User: How can a nanobody grip a surface where greasy helical side chains sit among charged groups and exposed loop backbone? The target is a peptidase C39-like domain-containing protein from Kribbella.

Target: MSAVMFPVGHYNGVLPSAIGAPNHVVRVGMAHHRLTAAEFTAWMLAHGLGDAAGEPWTSRQIVRQGNELGLDDIAEDLTELAGRGLVVPIDAADPDIADLAGSYQLHGLMIGLGDTAERPGHHRIGLPETGTVAVLDPDSYELWRWARTTPSLWASCTLRAALTSTTDRVDDPITAVGGVLRDVRNLVAQGCGYLDVVR

Starting nanobody: QVQLVESGGGLVQAGGSLRLSCAASGSTLTIYGMGWYRQAPGKQREVVATSLLDEIIKYADSVKGRFTISRDNDKNTVDLQMNNLKPEDTADYYCRAIVFFPGLRRRAYWGQGTQVTVSS

Co-folded model of the target and the binder:
């Protein structure tokens, strides 16, 4: 089972470079990383291009997308970005998944614009001046909605397991890991959130 | 909401030149990259040239030294200057753009294509 790739950090725009083309800035925790155009391209591809929703977004798929752009070095760029903590491979079946999911937190982007009448339980996310960016299913909306108060992805799994338990016992958070990772993958691809390191 | 319109295709004799142009239209566009692709009859679509972030330019080996890609960010256009054309360059040529939308959304768009025929 291949690990799913996640980009890490919040895009802070472009800064001039004293000796060349401007750098793209990504913040991870308190660190600001300057990325060249090639590094930024690989980081952007790690988010998805909006047409692979529901598919596992593995390093192989990212490399394939880079090849479609004529880029031959994406695998090397991903390895470099991983060493800098700007992308992370996460496998839901990893024996240490609780520690790994405990190392990252989802941060929500955009605001809620209300439910849709045509699809009950689905929620619009976007900005008032630009309108709806995404329509989230109930599970993704709850994940997005509570992201600020769940200090890690493991805490997100704990909350989901508690909220969806069908018995008088709370299910182990491990039971929610696959679903939470899938929903985070989709939120990131739609621009509704980003992952950061836990403080 | 983004439309890509190709122009400049046509019939040309081997050794000749053509310039393809692609214009992206839509409100409030931030274009990350644009590129040219081609599909010959009975073949898979292949990348010809790409221009990303005004800094990264890539060419297929089969066109290096003969084709030049250029962008005009003020007009949101990408051009492909094709020199020393060969019959094997005959194909439908498609423009592709990767666009940033508000909210950090990323979408790729394709044009409808323009036909290039190179006669021997």
């Amino acid at each position: 089972m291949s690990a799913v790739m996640f980009p890490v950090g919040h895009y802070n725009g472009v800064l001039p470079s004293a000796i060349g083309a401007p750098n793209h800035v990504v913040r991870v925790g308190m660190a600001h990383h300057r990325l060249t155009a090639a590094e930024f391209t690989a980081w952007m591809l790690a988010h998805g291009l909006g047409d692979a929703a529901g598919e596992p977004w593995t390093s192989r798929q990212i490399v394939r997308q880079g090849n479609e752009l004529g880029l031959d070095d994406i695998a090397e760029d991903l390895t470099e970005l991983a060493g800098r903590g700007l992308v992370v491979p996460i496998d839901a079946a990893d024996p240490d998944i609780a520690d790994l999911a405990g190392s990252y937190q989802l941060h929500g982007l955009m605001i809620g614009l209300g439910d849709t009448a045509e699809r009950p339980g689905h929620h619009r996310i976007g900005l008032p001046e630009t309108g709806t960016v995404a329509v989230l299913d109930p599970d993704s909306y709850e994940l997005w909605r509570w992201a600020r108060t769940t200090p890690s992805l493991w805490a997100s799994c704990t909350l989901r397991a508690a909220l969806t338990s069908t018995t008088d016992r709370v299910d182990d958070p491990i039971t929610a890991v696959g679903g939470v990772l899938r929903d985070v993958r989709n939120l990131v691809a739609q621009g509704c959130g980003y992952l950061d390191v836990v403080r | 909401q983004v439309q890509l319109v190709e122009s400049g295709g046509g019939l040309v004799q081997a050794g000749g030149s053509l310039r393809l142009s692609c214009a992206a239209s839509g409100s409030t566009l931030t274009i990350y990259g644009m590129g040219w692709y081609r599909q010959a009859p009975g073949k898979q679509r292949e990348v010809v040239a790409t221009s990303l972030l005004d800094e990264i330019i890539k060419y297929a080996d089969s066109v290096k030294g003969r084709f030049t890609i250029s962008r005009d960010n003020d007009k949101n256009t990408v051009d492909l200057q094709m020199n020393n054309l060969k019959p094997e360059d005959t194909a439908d040529y498609y423009c592709r753009a990767i666009v940033f939308f508000p909210g950090l959304r990323r979408r790729a768009y394709w044009g409808q294509g323009t036909q290039v025929t190179v006669s021997s």

Advisor: It has to cover the nonpolar patches while giving partners to the polar groups it buries. All structures and outcomes here are computed, not measured. Numbering runs sequentially along each chain, not by an antibody scheme.

User: In the binder's CDR3, F100 rests on the target's F40 and M44. Is F100H predicted to bind less or more avidly than the start?

Advisor: Less avidly. No reliable pose emerges, so new contacts are unknown. Histidine is probably too polar for this greasy patch.

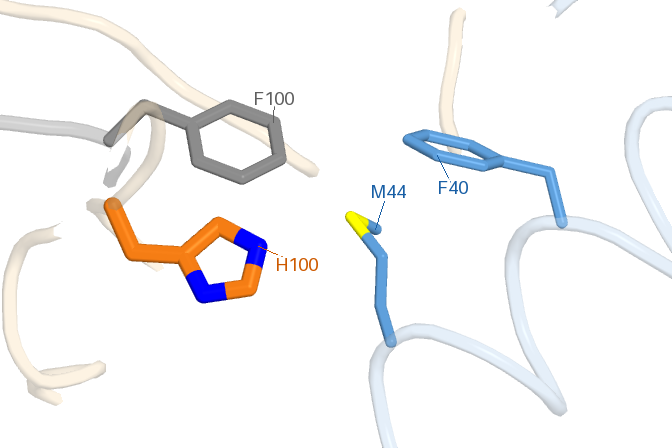
F100H near the target's F40 and M44, with the old side chain gray, the new one orange and target residues blue. In every panel, a dashed line is a polar contact in that particular model; the description keeps to bonds found in a majority of the models.

User: R96, at the base of CDR3, forms a salt bridge with the target's E68. With R96V, would predicted binding suffer?

Advisor: Yes, it would. The placement becomes uncertain, perhaps because valine offers the nearby acid no countercharge.

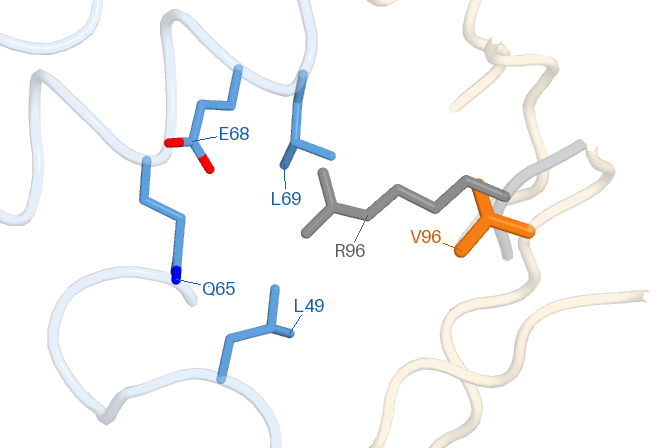
R96V with the target's L49, Q65, E68 and L69.

User: E55 in CDR2 lies against the target's A21 and A37. Is E55Y expected to bind worse?

Advisor: Yes, worse, with no dependable pose. The ring may be too bulky here, though the contacts don't settle it.

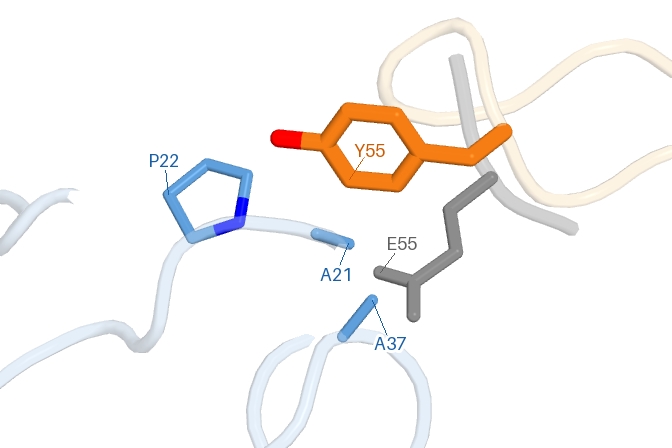
E55Y beside the target's A21, P22 and A37.

User: R106 in CDR3 touches the target's M44 and H47 and hydrogen-bonds to its V188 backbone. Does R106K bind less or more avidly in the model?

Advisor: Less avidly, and its docking is uncertain. Lysine keeps the charge, so arginine's flat, hydrogen-bonding guanidinium group probably matters.

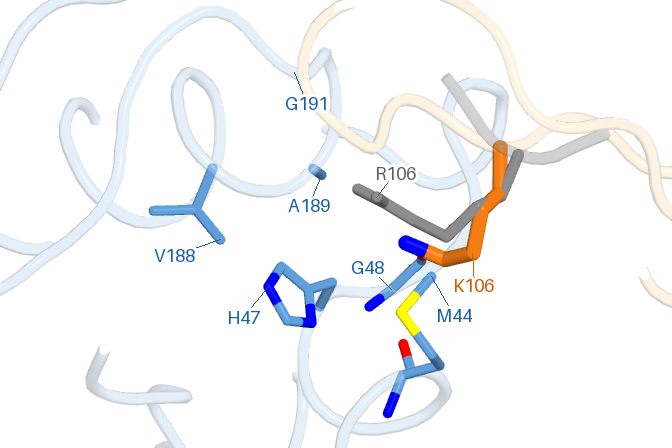
R106K among the target's M44, H47, G48, V188, A189 and G191.

User: Next door, R105 leans on the target's V133 and Q190. Would R105N hurt predicted binding?

Advisor: No, it would improve it. N105 keeps both contacts and hydrogen-bonds to the Q190 backbone, which its short amide seems well placed to reach. The binder's P102 also meets the target's M110, though contacts with F40, E68 and H47 thin out. This becomes the working design.

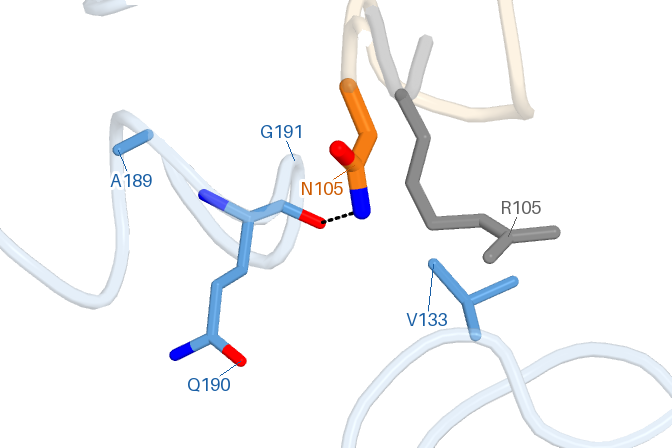
R105N with the target's V133, A189, Q190 and G191.

User: T50 in CDR2 sits against the target's L69 and hydrogen-bonds to its backbone. Is T50M going to score as a worse binder than the working design?

Advisor: Yes, worse. Methionine only grazes L69, the hydrogen bond disappears, and the binder's L52 loses L69 too. A small hydroxyl-bearing residue probably fits this backbone better.

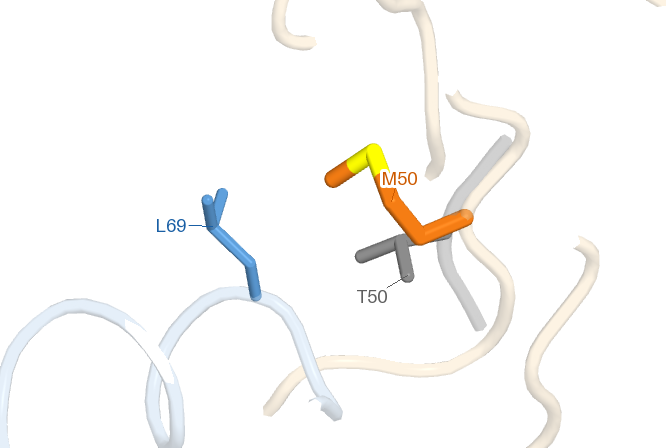
T50M beside the target's L69.

User: And T50F, replacing the same threonine at L69: less or more avid, by prediction?

Advisor: Far less avid, with no trustworthy pose. Phenylalanine lacks the hydroxyl and likely crowds the site.

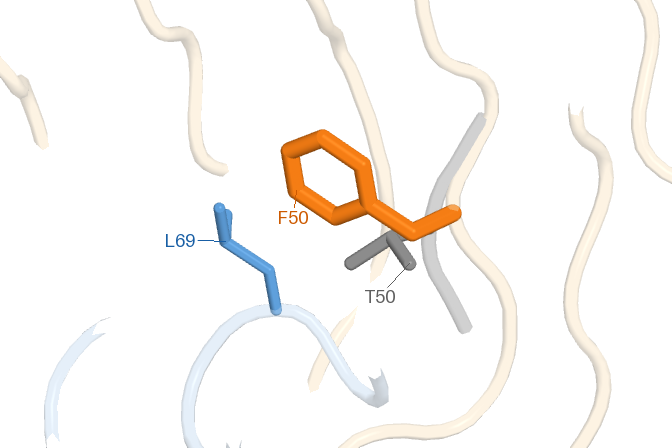
T50F next to the target's L69.

User: If that threonine changed through T50W, would modelled binding suffer?

Advisor: Yes, greatly, and the pose is again unresolved. Tryptophan can donate a hydrogen bond, but presumably not within threonine's space.

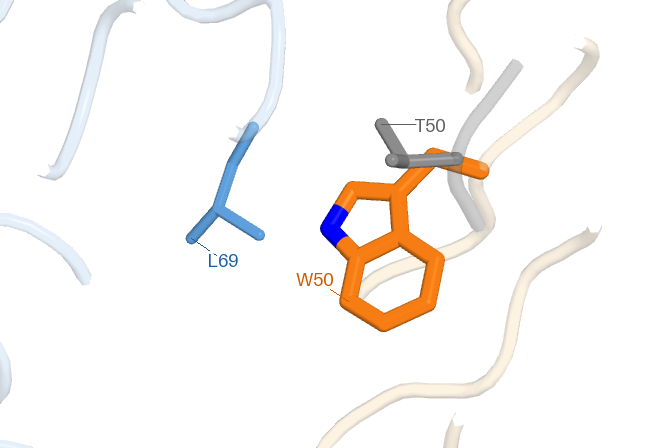
T50W alongside the target's L69.

User: In the working design, CDR3's L104 touches the target's Y11, W43, M44 and H47. Is L104F predicted to bind worse?

Advisor: No, far better. F104 keeps those neighbors and reaches F40, so a broad ring seems to fill this aromatic pocket more fully. Elsewhere, the binder's Y32, I98 and R106 pick up the target's F40, L49 and H47, respectively, while some other contacts lapse. The working design is now R105N/L104F.

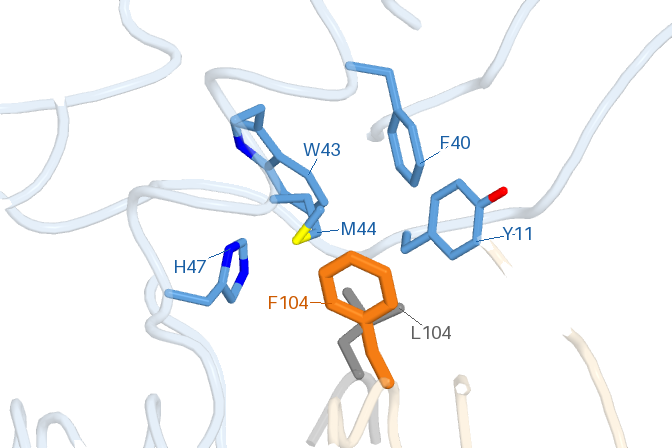
L104F among the target's Y11, F40, W43, M44 and H47.

User: The binder's R106 now lies on the target's M44 and H47 and hydrogen-bonds to the backbone of G48, V188 and A189. Is R106M expected to bind less or more avidly?

Advisor: Far less avidly. Methionine retains only M44, and the binder's F100 loses the target's F40. Together with the lysine result, this suggests that neither a long chain nor a charge replaces guanidinium's hydrogen bonds.

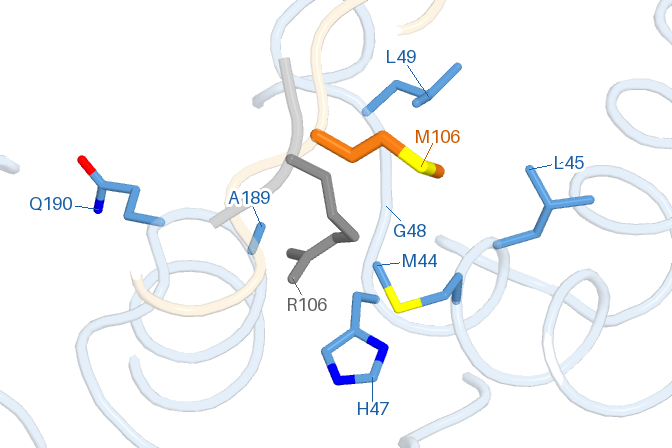
R106M with the target's M44, L45, H47, G48, L49, A189 and Q190.

User: I98 in CDR3 contacts the target's L49 and L69. Would predicted binding suffer with I98Y?

Advisor: Yes, badly. Tyrosine keeps L69 but loses L49, and the binder's R107 loses a hydrogen bond to the target's V133 backbone. A compact, branched side chain probably nests better between the leucines.

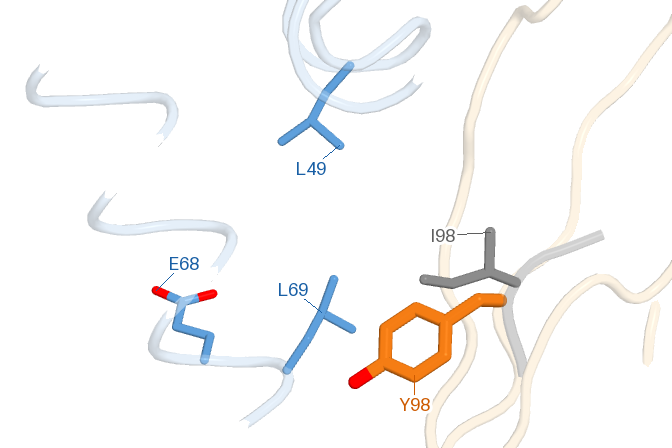
I98Y near the target's L49, E68 and L69.

User: L52 in CDR2 spans the target's L69 and L71. Does L52V bind worse in the model?

Advisor: Yes, far worse. Valine holds L69 but appears too short for L71. Despite some new contacts elsewhere, the binder's Y32 loses the target's T41, hydrogen bond included, and I98 loses L49, hinting at a wider shift.

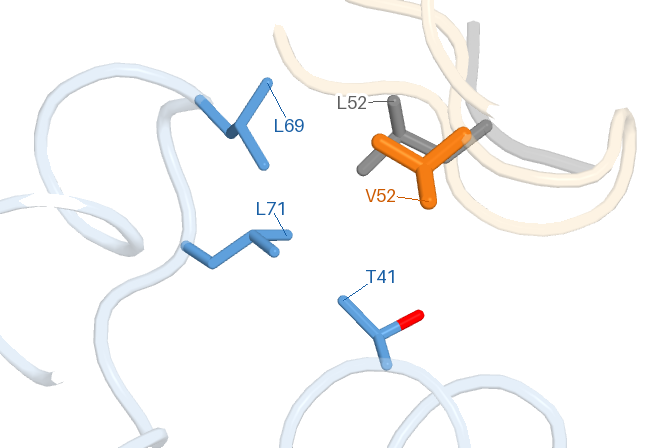
L52V with the target's T41, L69 and L71.

User: G103 in CDR3 just brushes the target's L109, M110 and G191. Is predicted binding less or more avid with G103L?

Advisor: More avid. Leucine settles against the target's L127, likely covering nonpolar surface that glycine cannot. The binder's F101, P102 and R106 gain the target's T130, V133 and L49, respectively, although R107 gives up its hydrogen bond to V133. The change joins the working design.

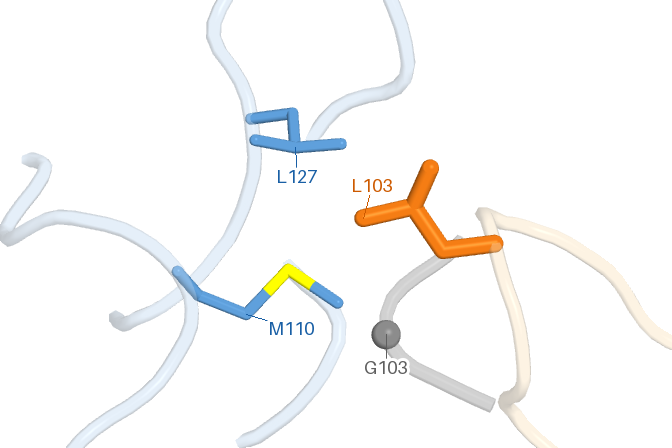
G103L near the target's M110 and L127, with the old binder overlaid on the new pose.

User: With that leucine resting on the target's L127, would L103K harm computed binding?

Advisor: No, it would hold about steady. Lysine touches both L127 and M110, plausibly through its hydrocarbon stem, with its charge left in water. The working design keeps leucine.

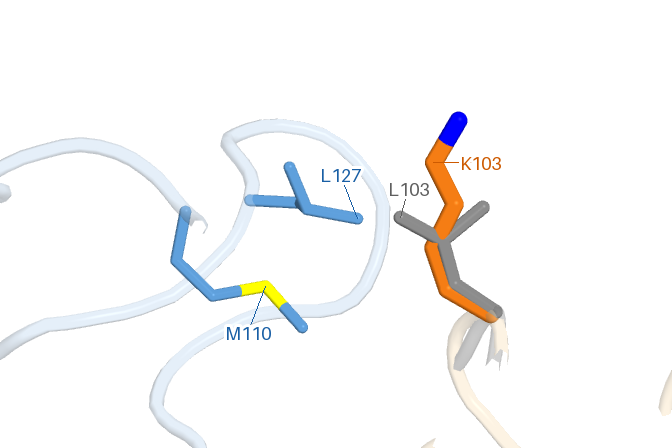
L103K beside the target's M110 and L127.

User: The binder's R96 now makes only glancing contact with the target's L49, Q65, E68 and L69. Is R96F expected to bind worse?

Advisor: Yes, far worse. The ring meets L69, while the binder's L52 loses it. Valine also fared worse here, so the charge near E68 may matter even without a close salt bridge.

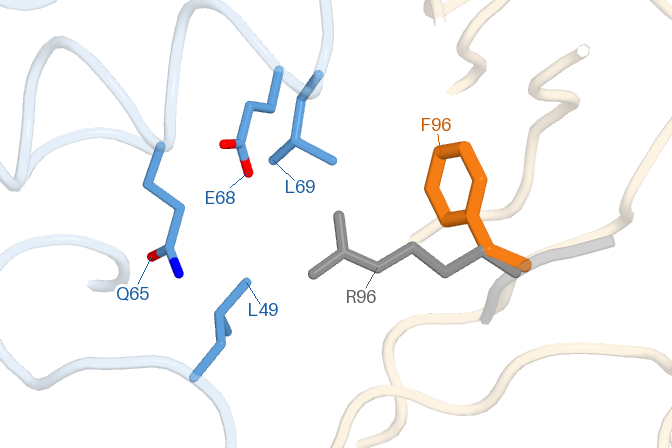
R96F among the target's L49, Q65, E68 and L69.

User: Which design comes out best overall?

Advisor: R105N/L104F/G103L, which has a confidently modelled interface and is predicted to bind far better than the start.

Final nanobody: QVQLVESGGGLVQAGGSLRLSCAASGSTLTIYGMGWYRQAPGKQREVVATSLLDEIIKYADSVKGRFTISRDNDKNTVDLQMNNLKPEDTADYYCRAIVFFPLFNRRAYWGQGTQVTVSS

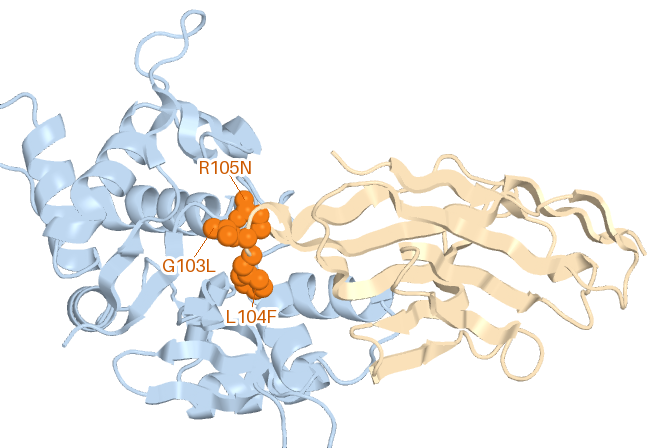
The final complex, with the target pale blue, the binder pale orange and side chains that differ from the start as orange spheres.

User: What does this target want from a binder?

Advisor: The predictions favor nonpolar cover from CDR3: phenylalanine at 104 in the target's Y11, F40, W43, M44 and H47 pocket, phenylalanine at 100 over F40 and M44, and leucine or lysine at 103 against L127. The binder's I98 and L52 suit the target's leucines at 49, 69 and 71.

They also favor precise hydrogen bonds to the target's backbone, from the binder's T50 to L69, N105 to Q190, and R106 to G48, V188 and A189. The binder's Y32 and Y37 bond to the target's T41 and E68 backbone, respectively, but neither is varied here.

They argue against bulk at binder position 50, tyrosine at 55 or 98, a shorter side chain at 52, histidine at 100, nonpolar replacements for R96, and lysine or methionine in place of R106.